# Reading a minibinder interface on precorrin-2 dehydrogenase

The target is precorrin-2 dehydrogenase from Marinococcus, an enzyme of siroheme biosynthesis. Its site consists of an exposed β-strand, a neighboring helix and the surrounding loops. A 69-residue minibinder pairs its second strand with that target strand and lays its own helix alongside.

Target sequence: MSDFLFPLAVNLDRAEVVIIGGGSVAERKAGKLLEANAAVTIVAPELSGGLKKLWEENKVGWKQKEGEPEDLKNAWLIISASGDKAAQQMIAGHKHPWQLVNGADNPSIGNVAFPASFKEDGVQISVSSGSNKPASVKEWKHYLQRLVKKQ

Starting binder: SNDELKTIRLDLTLEDKQGNISKDRIVARSYDYEKAKAIVRKLVKLIRKIPGITVKIIARDDDGEIEIN

The two are predicted to dock like this:
Amino acid sequence: MSDFLFPLAVNLDRAEVVIIGGGSVAERKAGKLLEANAAVTIVAPELSGGLKKLWEENKVGWKQKEGEPEDLKNAWLIISASGDKAAQQMIAGHKHPWQLVNGADNPSIGNVAFPASFKEDGVQISVSSGSNKPASVKEWKHYLQRLVKKQ
Amino acid sequence: SNDELKTIRLDLTLEDKQGNISKDRIVARSYDYEKAKAIVRKLVKLIRKIPGITVKIIARDDDGEIEIN
Repeated sequence: MSDFLFPLAVNLDRAEVVIIGGGSVAERKAGKLLEANAAVTIVAPELSGGLKKLWEENKVGWKQKEGEPEDLKNAWLIISASGDKAAQQMIAGHKHPWQLVNGADNPSIGNVAFPASFKEDGVQISVSSGSNKPASVKEWKHYLQRLVKKQ
Repeated sequence: SNDELKTIRLDLTLEDKQGNISKDRIVARSYDYEKAKAIVRKLVKLIRKIPGITVKIIARDDDGEIEIN
């Protein structure tokens, strides 16, 4: 099995994204996706304070319930972010092969990662590693960012 | 044109003093190709200065392999 994640630049403008879960992980993912102007729907019984504010501002949709297979059907990208194994299994069992899945709460159920990235002088720099060591990739990104800003 | 996103990819093979090998990828994206090249040149220079690391770098843009000095 390949441990290589192929890096792509994806235009998420108005792309339909569903996030299963409403906690701090979901909040961070929603924030990044909204910066890309994605159409984000949260499916969760409860929302974090930050997500509730976004919903009240009409920036995200909210389905106040547990995630179900029907909630996945229209999404180009599915984010698993509840930490709930039943929800993870529901996603793994009902996603279509063409759908992109980010397993934020369980990487093994997904086929997409969010690479560590930063911007400098209008250039987006993304860093990824073939070793599947997310902590080392985050450290690598911070190191590069500090070096570029220093000069 | 500035309405076309430009990409430069660096494929890195890093070897430490113990012989451990890491394969990493850095991708620079910008609507301004010359800015992307400038940042990539800076990154390459800094990466080559990392003590205790031997690095092989292959750089590519949308048209194929390029030289970054």

All structures and binding outcomes here are computational predictions, not measurements, and could be mistaken. Each candidate is made from, and compared with, the best design so far, called the incumbent. Residues belong to the binder unless marked as the target's.

## The paired strand and its neighbors

What does R9K+R25L do, given that Arg9 has no steady target contact and Arg25 rests against target Phe4? The candidate scores level with the start, which remains the incumbent. Lys9 finds no partner either, while Leu25 shifts to target Pro7 and keeps the backbone hydrogen bond to target Ser128. One nonpolar contact may simply replace another.

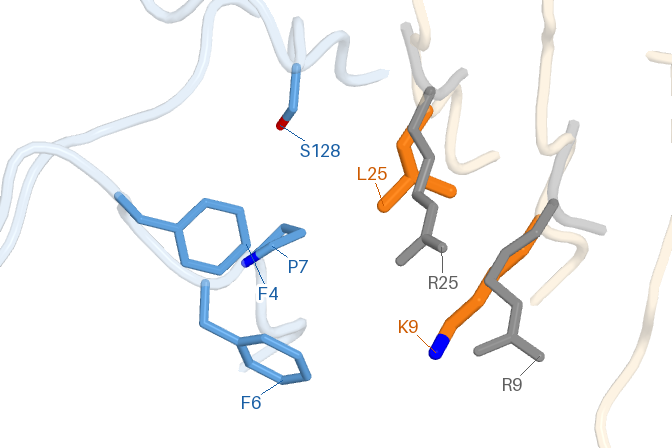
R9K+R25L is shown near target Phe4, Pro7 and Ser128, with old side chains gray, new ones orange and target residues blue. In every panel, a dashed line is a polar contact in that particular model; the text follows the consensus of the predictions, so the two can differ.

Lys23 shares a backbone hydrogen bond with target Gly130, and Ile39, on the binder helix, touches target Glu120, Val123 and Ile125. How does K23P+I39L fare? It ranks about the same, so the incumbent stays. Pro23 preserves the bond, since proline can still accept through its carbonyl. Leu39 keeps its partners and adds target Val148, apparently a conservative exchange.

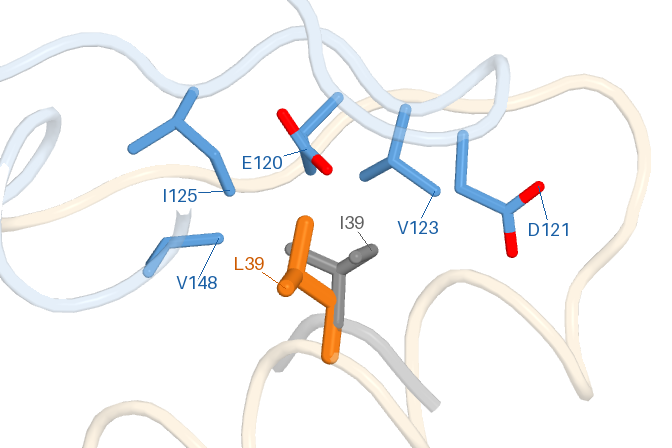
I39L is shown with target Glu120, Val123, Ile125 and Val148.

What follows from R29Q, where Arg29 pairs through its backbone with target Gln124? This candidate scores far above the start and becomes the incumbent. Gln29 makes the same bond and nothing new, so the contacts do not explain the gain. Perhaps a shorter, uncharged side chain is easier to accommodate at this end of the paired strand.

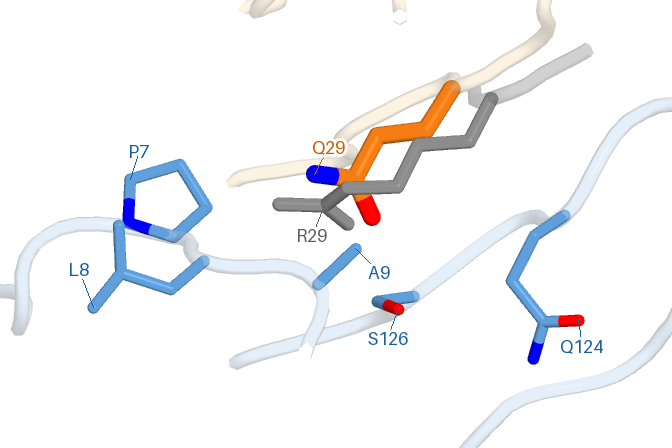
R29Q is shown with target Pro7, Leu8, Ala9 and Gln124.

Leu14, on the first strand, and Asp24, on the second, both touch target Trp140, and Asp24 also hydrogen-bonds to target Ser129. Where does L14P+D24Y land? The calculation has no real preference, and neither mutation is kept. Tyr24 spreads across target Ser129, Ser136, Val137 and Trp140, hydrogen-bonding to that Ser136, while Pro14 loses touch with the target. A gain and a loss may cancel, or both may matter little.

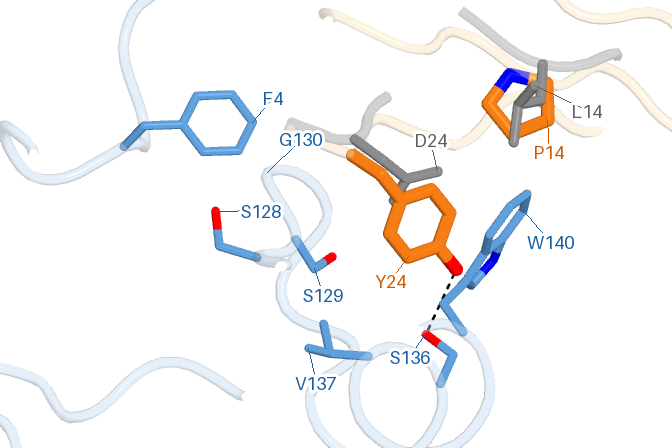
L14P+D24Y is shown with target Ser129, Ser136, Val137 and Trp140.

Val27 lies mid-strand against target Pro7, with its backbone bonded to target Ser126. What is the effect of V27T? It is predicted to weaken binding, and valine stays. Thr27 maintains the strand pairing but loses the proline contact. Because threonine has nearly valine's shape, the likely cost is a hydroxyl replacing a methyl beside a nonpolar ring.

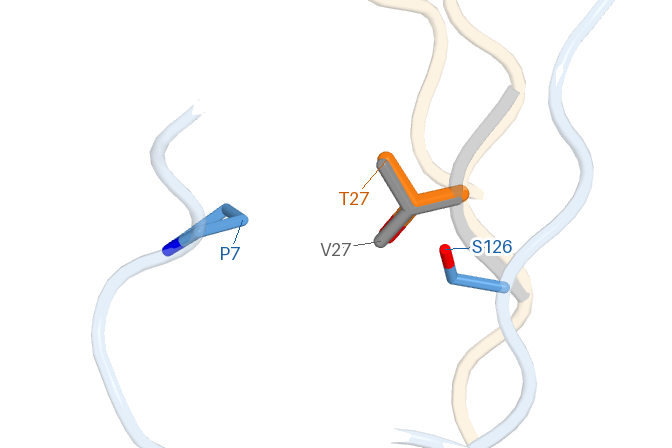
V27T is shown with target Pro7 and Ser126.

## The helix face and the ends of the strand

How does the helix take L43F, where Leu43 nestles among target Ile125, Leu144 and Val148? The ranking hardly moves, and the incumbent keeps its leucine. Phe43 meets the same residues while nearby contacts shuffle: Ile47 reaches target Trp140, for example, but Ile39 leaves target Ile125. The ring seems to fit without a net advantage here.

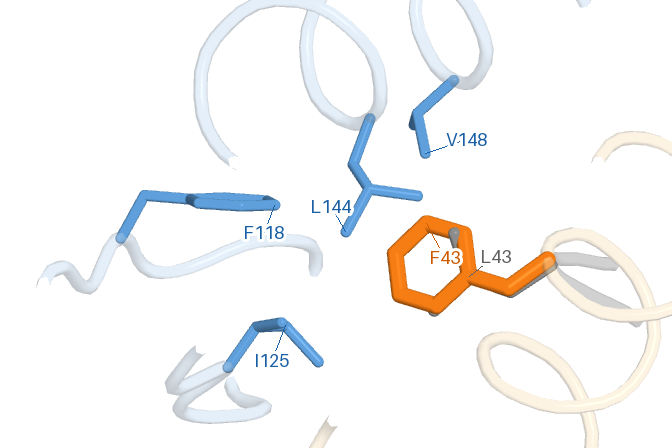
L43F is shown with target Phe118, Ile125, Leu144 and Val148.

Asp24 still bonds to target Ser129 beside target Trp140, and Leu46, on the helix, leans on target Leu147 and Gln151. What comes of D24I+L46G? The calculation favors it, and both mutations pass into the new incumbent. Ile24 gives up the hydrogen bond but touches the same residues, the backbone of Gly46 bonds to target Tyr143, and Leu12 reaches target Trp140. A hydrocarbon may suit the tryptophan better than a carboxylate does, and glycine may let the target helix approach, but neither mutation is tested alone.

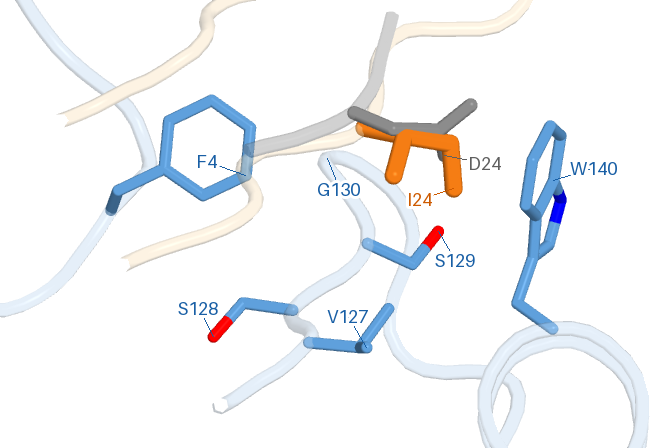
D24I is shown with target Ser129 and Trp140.

On the helix, Lys42 only grazes target Val148 and Gln151. Does K42I change the ranking? It is essentially a tie, and lysine is retained. Ile42 settles against both residues and target Leu147 as well. More contact need not mean stronger predicted binding, perhaps especially at the rim of an interface.

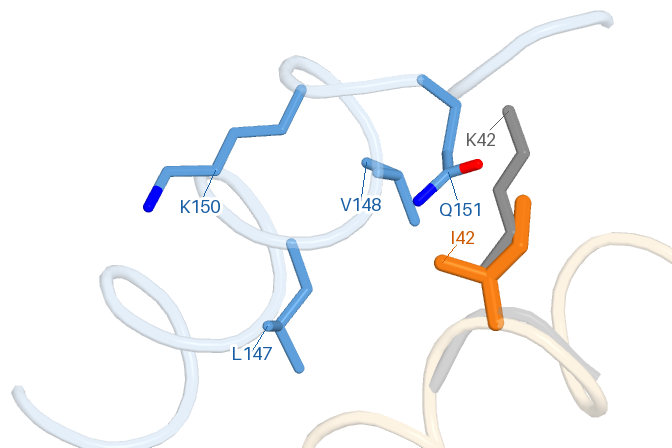
K42I is shown with target Leu147, Val148 and Gln151.

What about S30F, at the strand's end, where Ser30 touches target Val123 and hydrogen-bonds to the backbone of target Gly122? The candidate scores alongside the incumbent and does not replace it. Phe30 keeps the valine contact without the bond, and Ala36 now meets that valine too. The bond may be dispensable, or nonpolar contact may compensate.

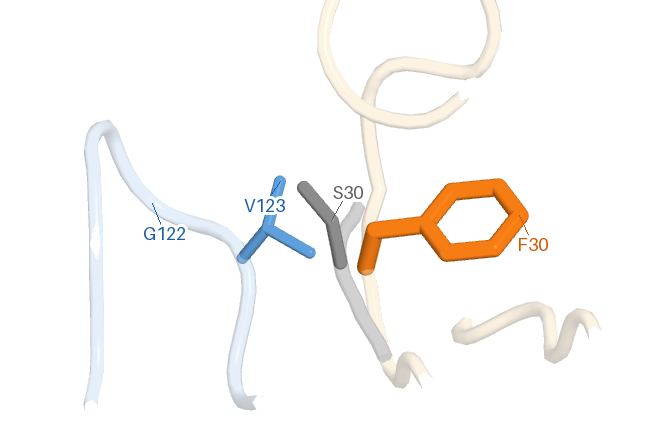
S30F is shown with target Gly122 and Val123.

## The hydrophobic center and the target's N-terminal loop

Arg25 lies against target Phe4, and Leu43 now sits among target Leu144, Leu147 and Val148. How does R25V+L43K compare? It ranks worse and is set aside. Val25 loses the phenylalanine contact, while Lys43 forms a salt bridge with target Glu120 and a hydrogen bond to the backbone of target Leu144. Those bonds may not repay the cost of pulling a charge out of water, though Val25 could share the blame.

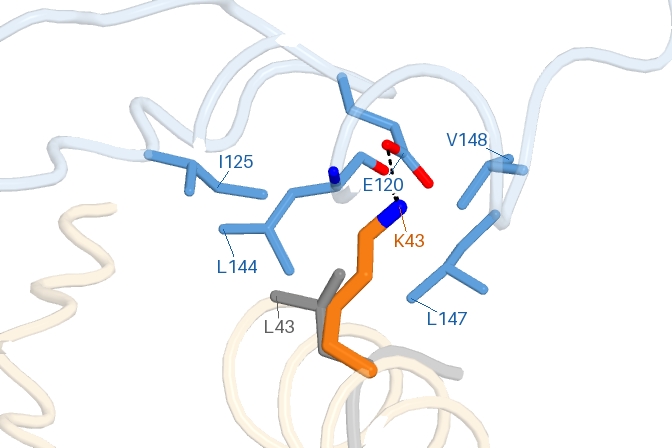
L43K is shown with target Glu120, Leu144, Leu147 and Val148.

And K23Y+L43W, which changes that same leucine and the lysine whose backbone pairs with target Gly130? This pair is disfavored by the calculation, so the incumbent holds. Tyr23 adds contact with target Phe4, and Trp43 reaches target Ile125 and bonds to the backbone of target Leu144. However, Ile39 loses target Ile125 and Val148, and Ser30 loses its hydrogen bond, suggesting that the bulky indole displaces its neighbors.

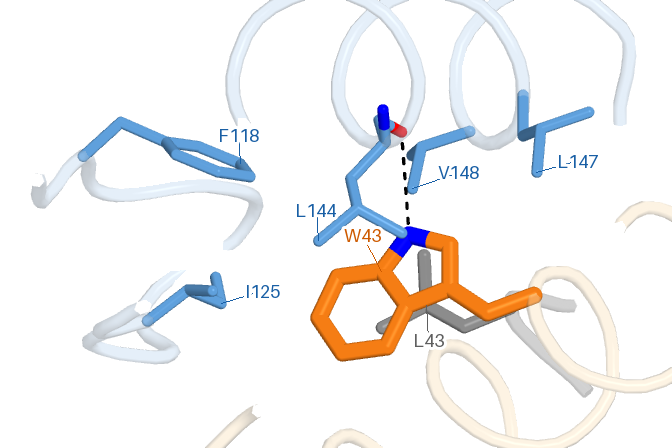
L43W is shown with target Ile125, Leu144, Leu147 and Val148.

Arg9, on the first strand, just brushes target Pro7, while Leu43 keeps its place against the target helix. What does R9I+L43F bring? It is predicted to strengthen binding, and both mutations are carried forward. Ile9 rests on the proline, and Phe43 spans target Ile125, Leu144, Leu147 and Val148. The earlier tie for L43F points toward Ile9, but the surrounding design has changed since, so the credit stays with the pair.

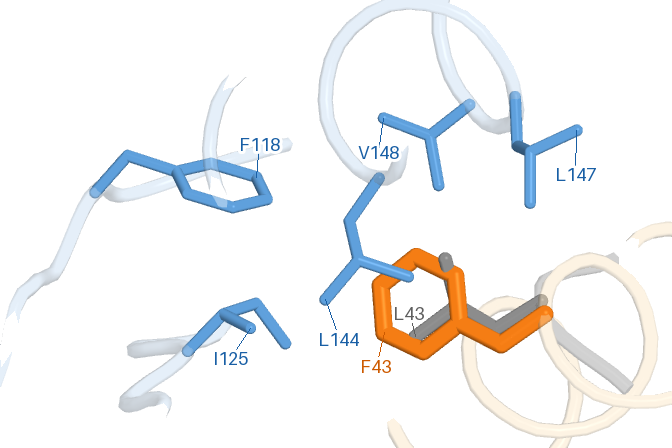
L43F is shown with target Phe118, Ile125, Leu144, Leu147 and Val148.

Where does R25W+I39R rank, with Arg25 on target Phe4 and Ile39 among target Glu120, Val123 and Val148? It scores below the incumbent and is dropped. Trp25 retains only its backbone bond. Arg39 forms salt bridges with target Glu120 and Asp121, but both it and Ala36 let go of target Val123. Lost nonpolar contact at either position plausibly outweighs the new charge pairs.

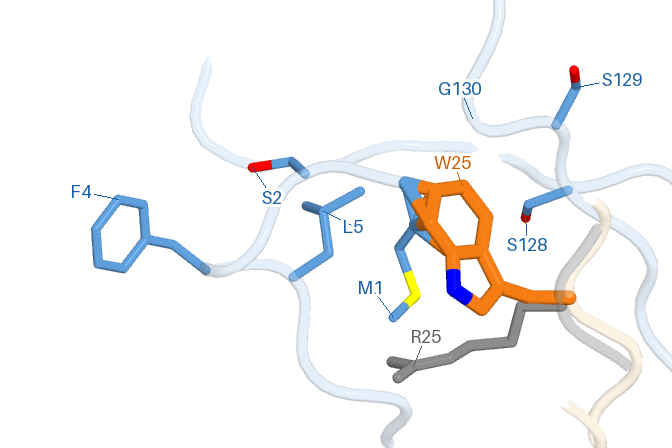
R25W is shown with target Phe4, Leu5 and Ser128.

Lys23 meets target Gly130 through its backbone, and Ile50, in the loop after the helix, touches target Tyr143. What happens with K23Y+I50M? Predicted binding is about unchanged, and the incumbent stays. Tyr23 again reaches target Phe4, and Met50 covers target Trp140 and Tyr143. Tyrosine seems tolerated here, which makes Trp43 the likelier problem in K23Y+L43W.

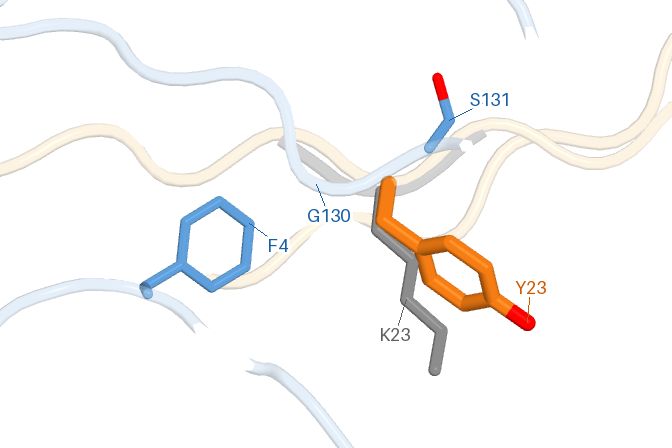
K23Y is shown with target Phe4, Gly130 and Ser131.

## Across the sheet and helix

How does R25L+Q29D fare, when Arg25 contacts target Phe4 and Gln29 pairs with target Gln124? The calculation disfavors it, and neither mutation survives. Leu25 touches target Leu5 and Pro7, Asp29 keeps the backbone pairing, and neighboring Ser30 loses its bond to target Gly122. Since R25L is tolerated alongside R9K, suspicion falls on aspartate, which is charged and generally a poor strand former.

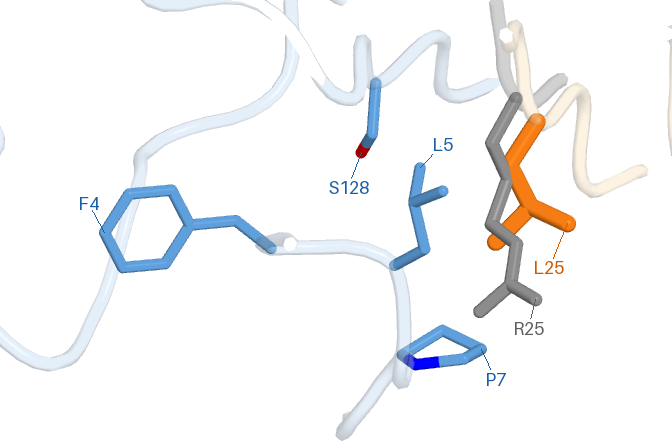
R25L is shown with target Phe4, Leu5, Pro7 and Ser128.

Phe43 bridges target Ile125, Leu144, Leu147 and Val148. What does F43V do? The two designs rank about equally, and phenylalanine stays. Val43 reaches only target Leu144, while Ile39 regains target Ile125, possibly compensating. The aromatic ring therefore looks optional, a further hint that Ile9 matters in R9I+L43F.

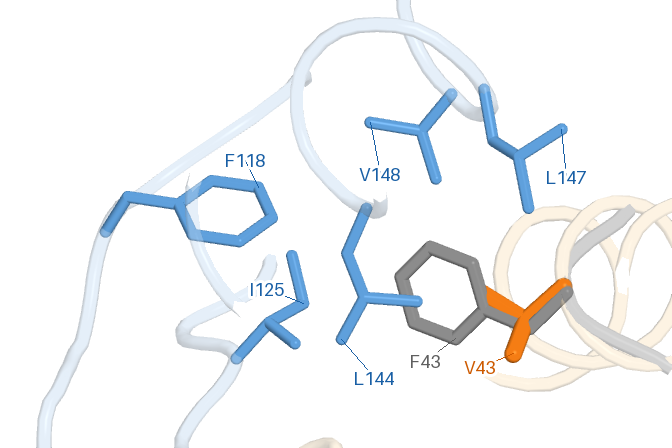
F43V is shown with target Ile125, Leu144, Leu147 and Val148.

What of L14R+N20Q, where Leu14 touches target Trp140 and Asn20, on the second strand, has no lasting partner? The result is a draw that leaves the incumbent in place. Neither new side chain holds a target contact, but Ile50 and Ile53 now meet the tryptophan and may stand in for the leucine.

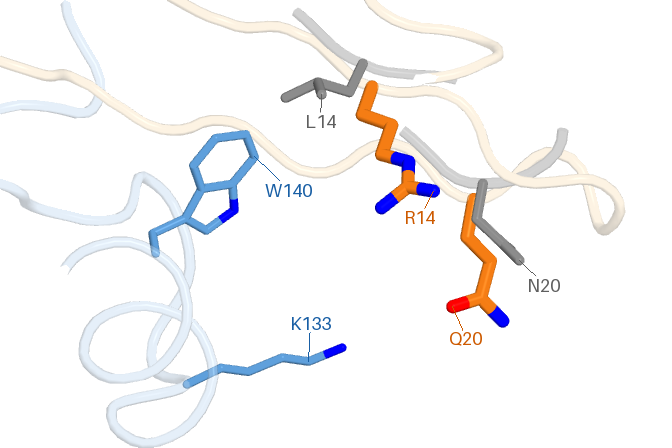
L14R+N20Q is shown with target Lys133 and Trp140.

Arg25 and Val27 lie against target Phe4 and Pro7, respectively. How does R25M+V27W score? It falls below the incumbent and is not adopted. Met25 loses the phenylalanine, while Trp27 keeps the proline and also presses on target Pro115 and Ser126. Ser30 loses its hydrogen bond and Ala36 leaves target Val123, so the large ring may disturb the binder's seating, although the two mutations cannot be separated.

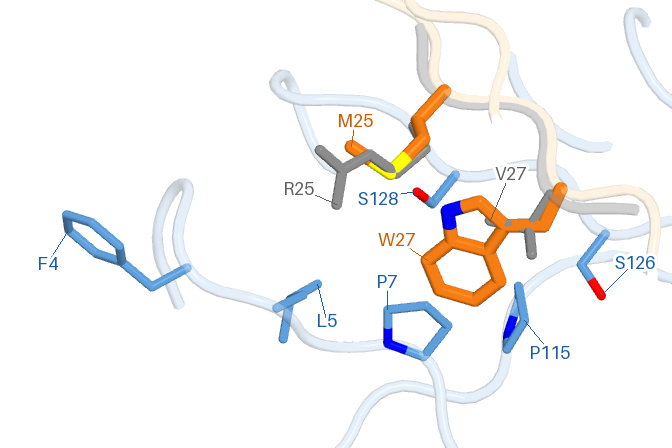
R25M+V27W is shown with target Phe4, Pro7, Pro115 and Ser126.

## The whole interface

The best design overall is R9I+D24I+R29Q+L43F+L46G. It scores far above the start, and its interface is predicted with confidence.

Final binder: SNDELKTIILDLTLEDKQGNISKIRIVAQSYDYEKAKAIVRKFVKGIRKIPGITVKIIARDDDGEIEIN

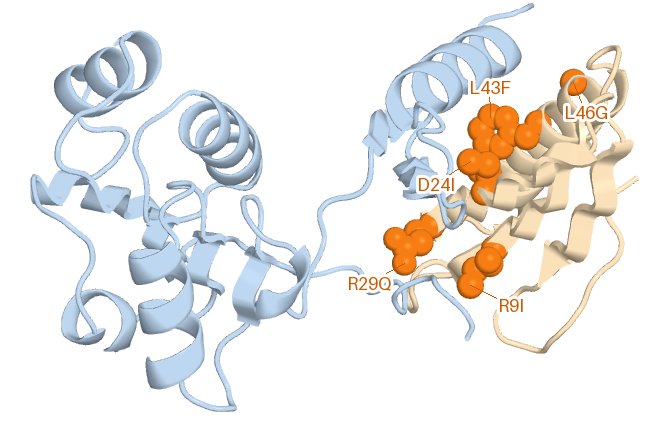
The final complex is shown with the target pale blue, the binder pale orange and side chains that differ from the start as orange spheres.

What, then, does this target want from a binder? The predictions favor a strand whose positions 23, 25, 27 and 29 pair through the backbone with target Gly130, Ser128, Ser126 and Gln124. The clearest side-chain preferences are neutral glutamine at 29 and compact, nonpolar valine at 27. Isoleucine at 9, against target Pro7, and isoleucine at 24, against target Trp140, also belong to favored pairs, as does glycine at 46 beside target Tyr143.

On the helix, the predictions favor moderately sized hydrophobic residues facing target Val123, Ile125, Leu144 and Val148: isoleucine or leucine at 39, and leucine, phenylalanine or valine at 43. Positions 14, 23, 30, 42 and 50 appear more forgiving. The calculation argues against arginine at 29 and threonine at 27 and, less certainly because the mutations come in pairs, against aspartate at 29, positive charge at 39 or 43, and tryptophan at 27 or 43. Several of those pairs also remove Arg25 from target Phe4, so keeping that arginine is the cautious choice.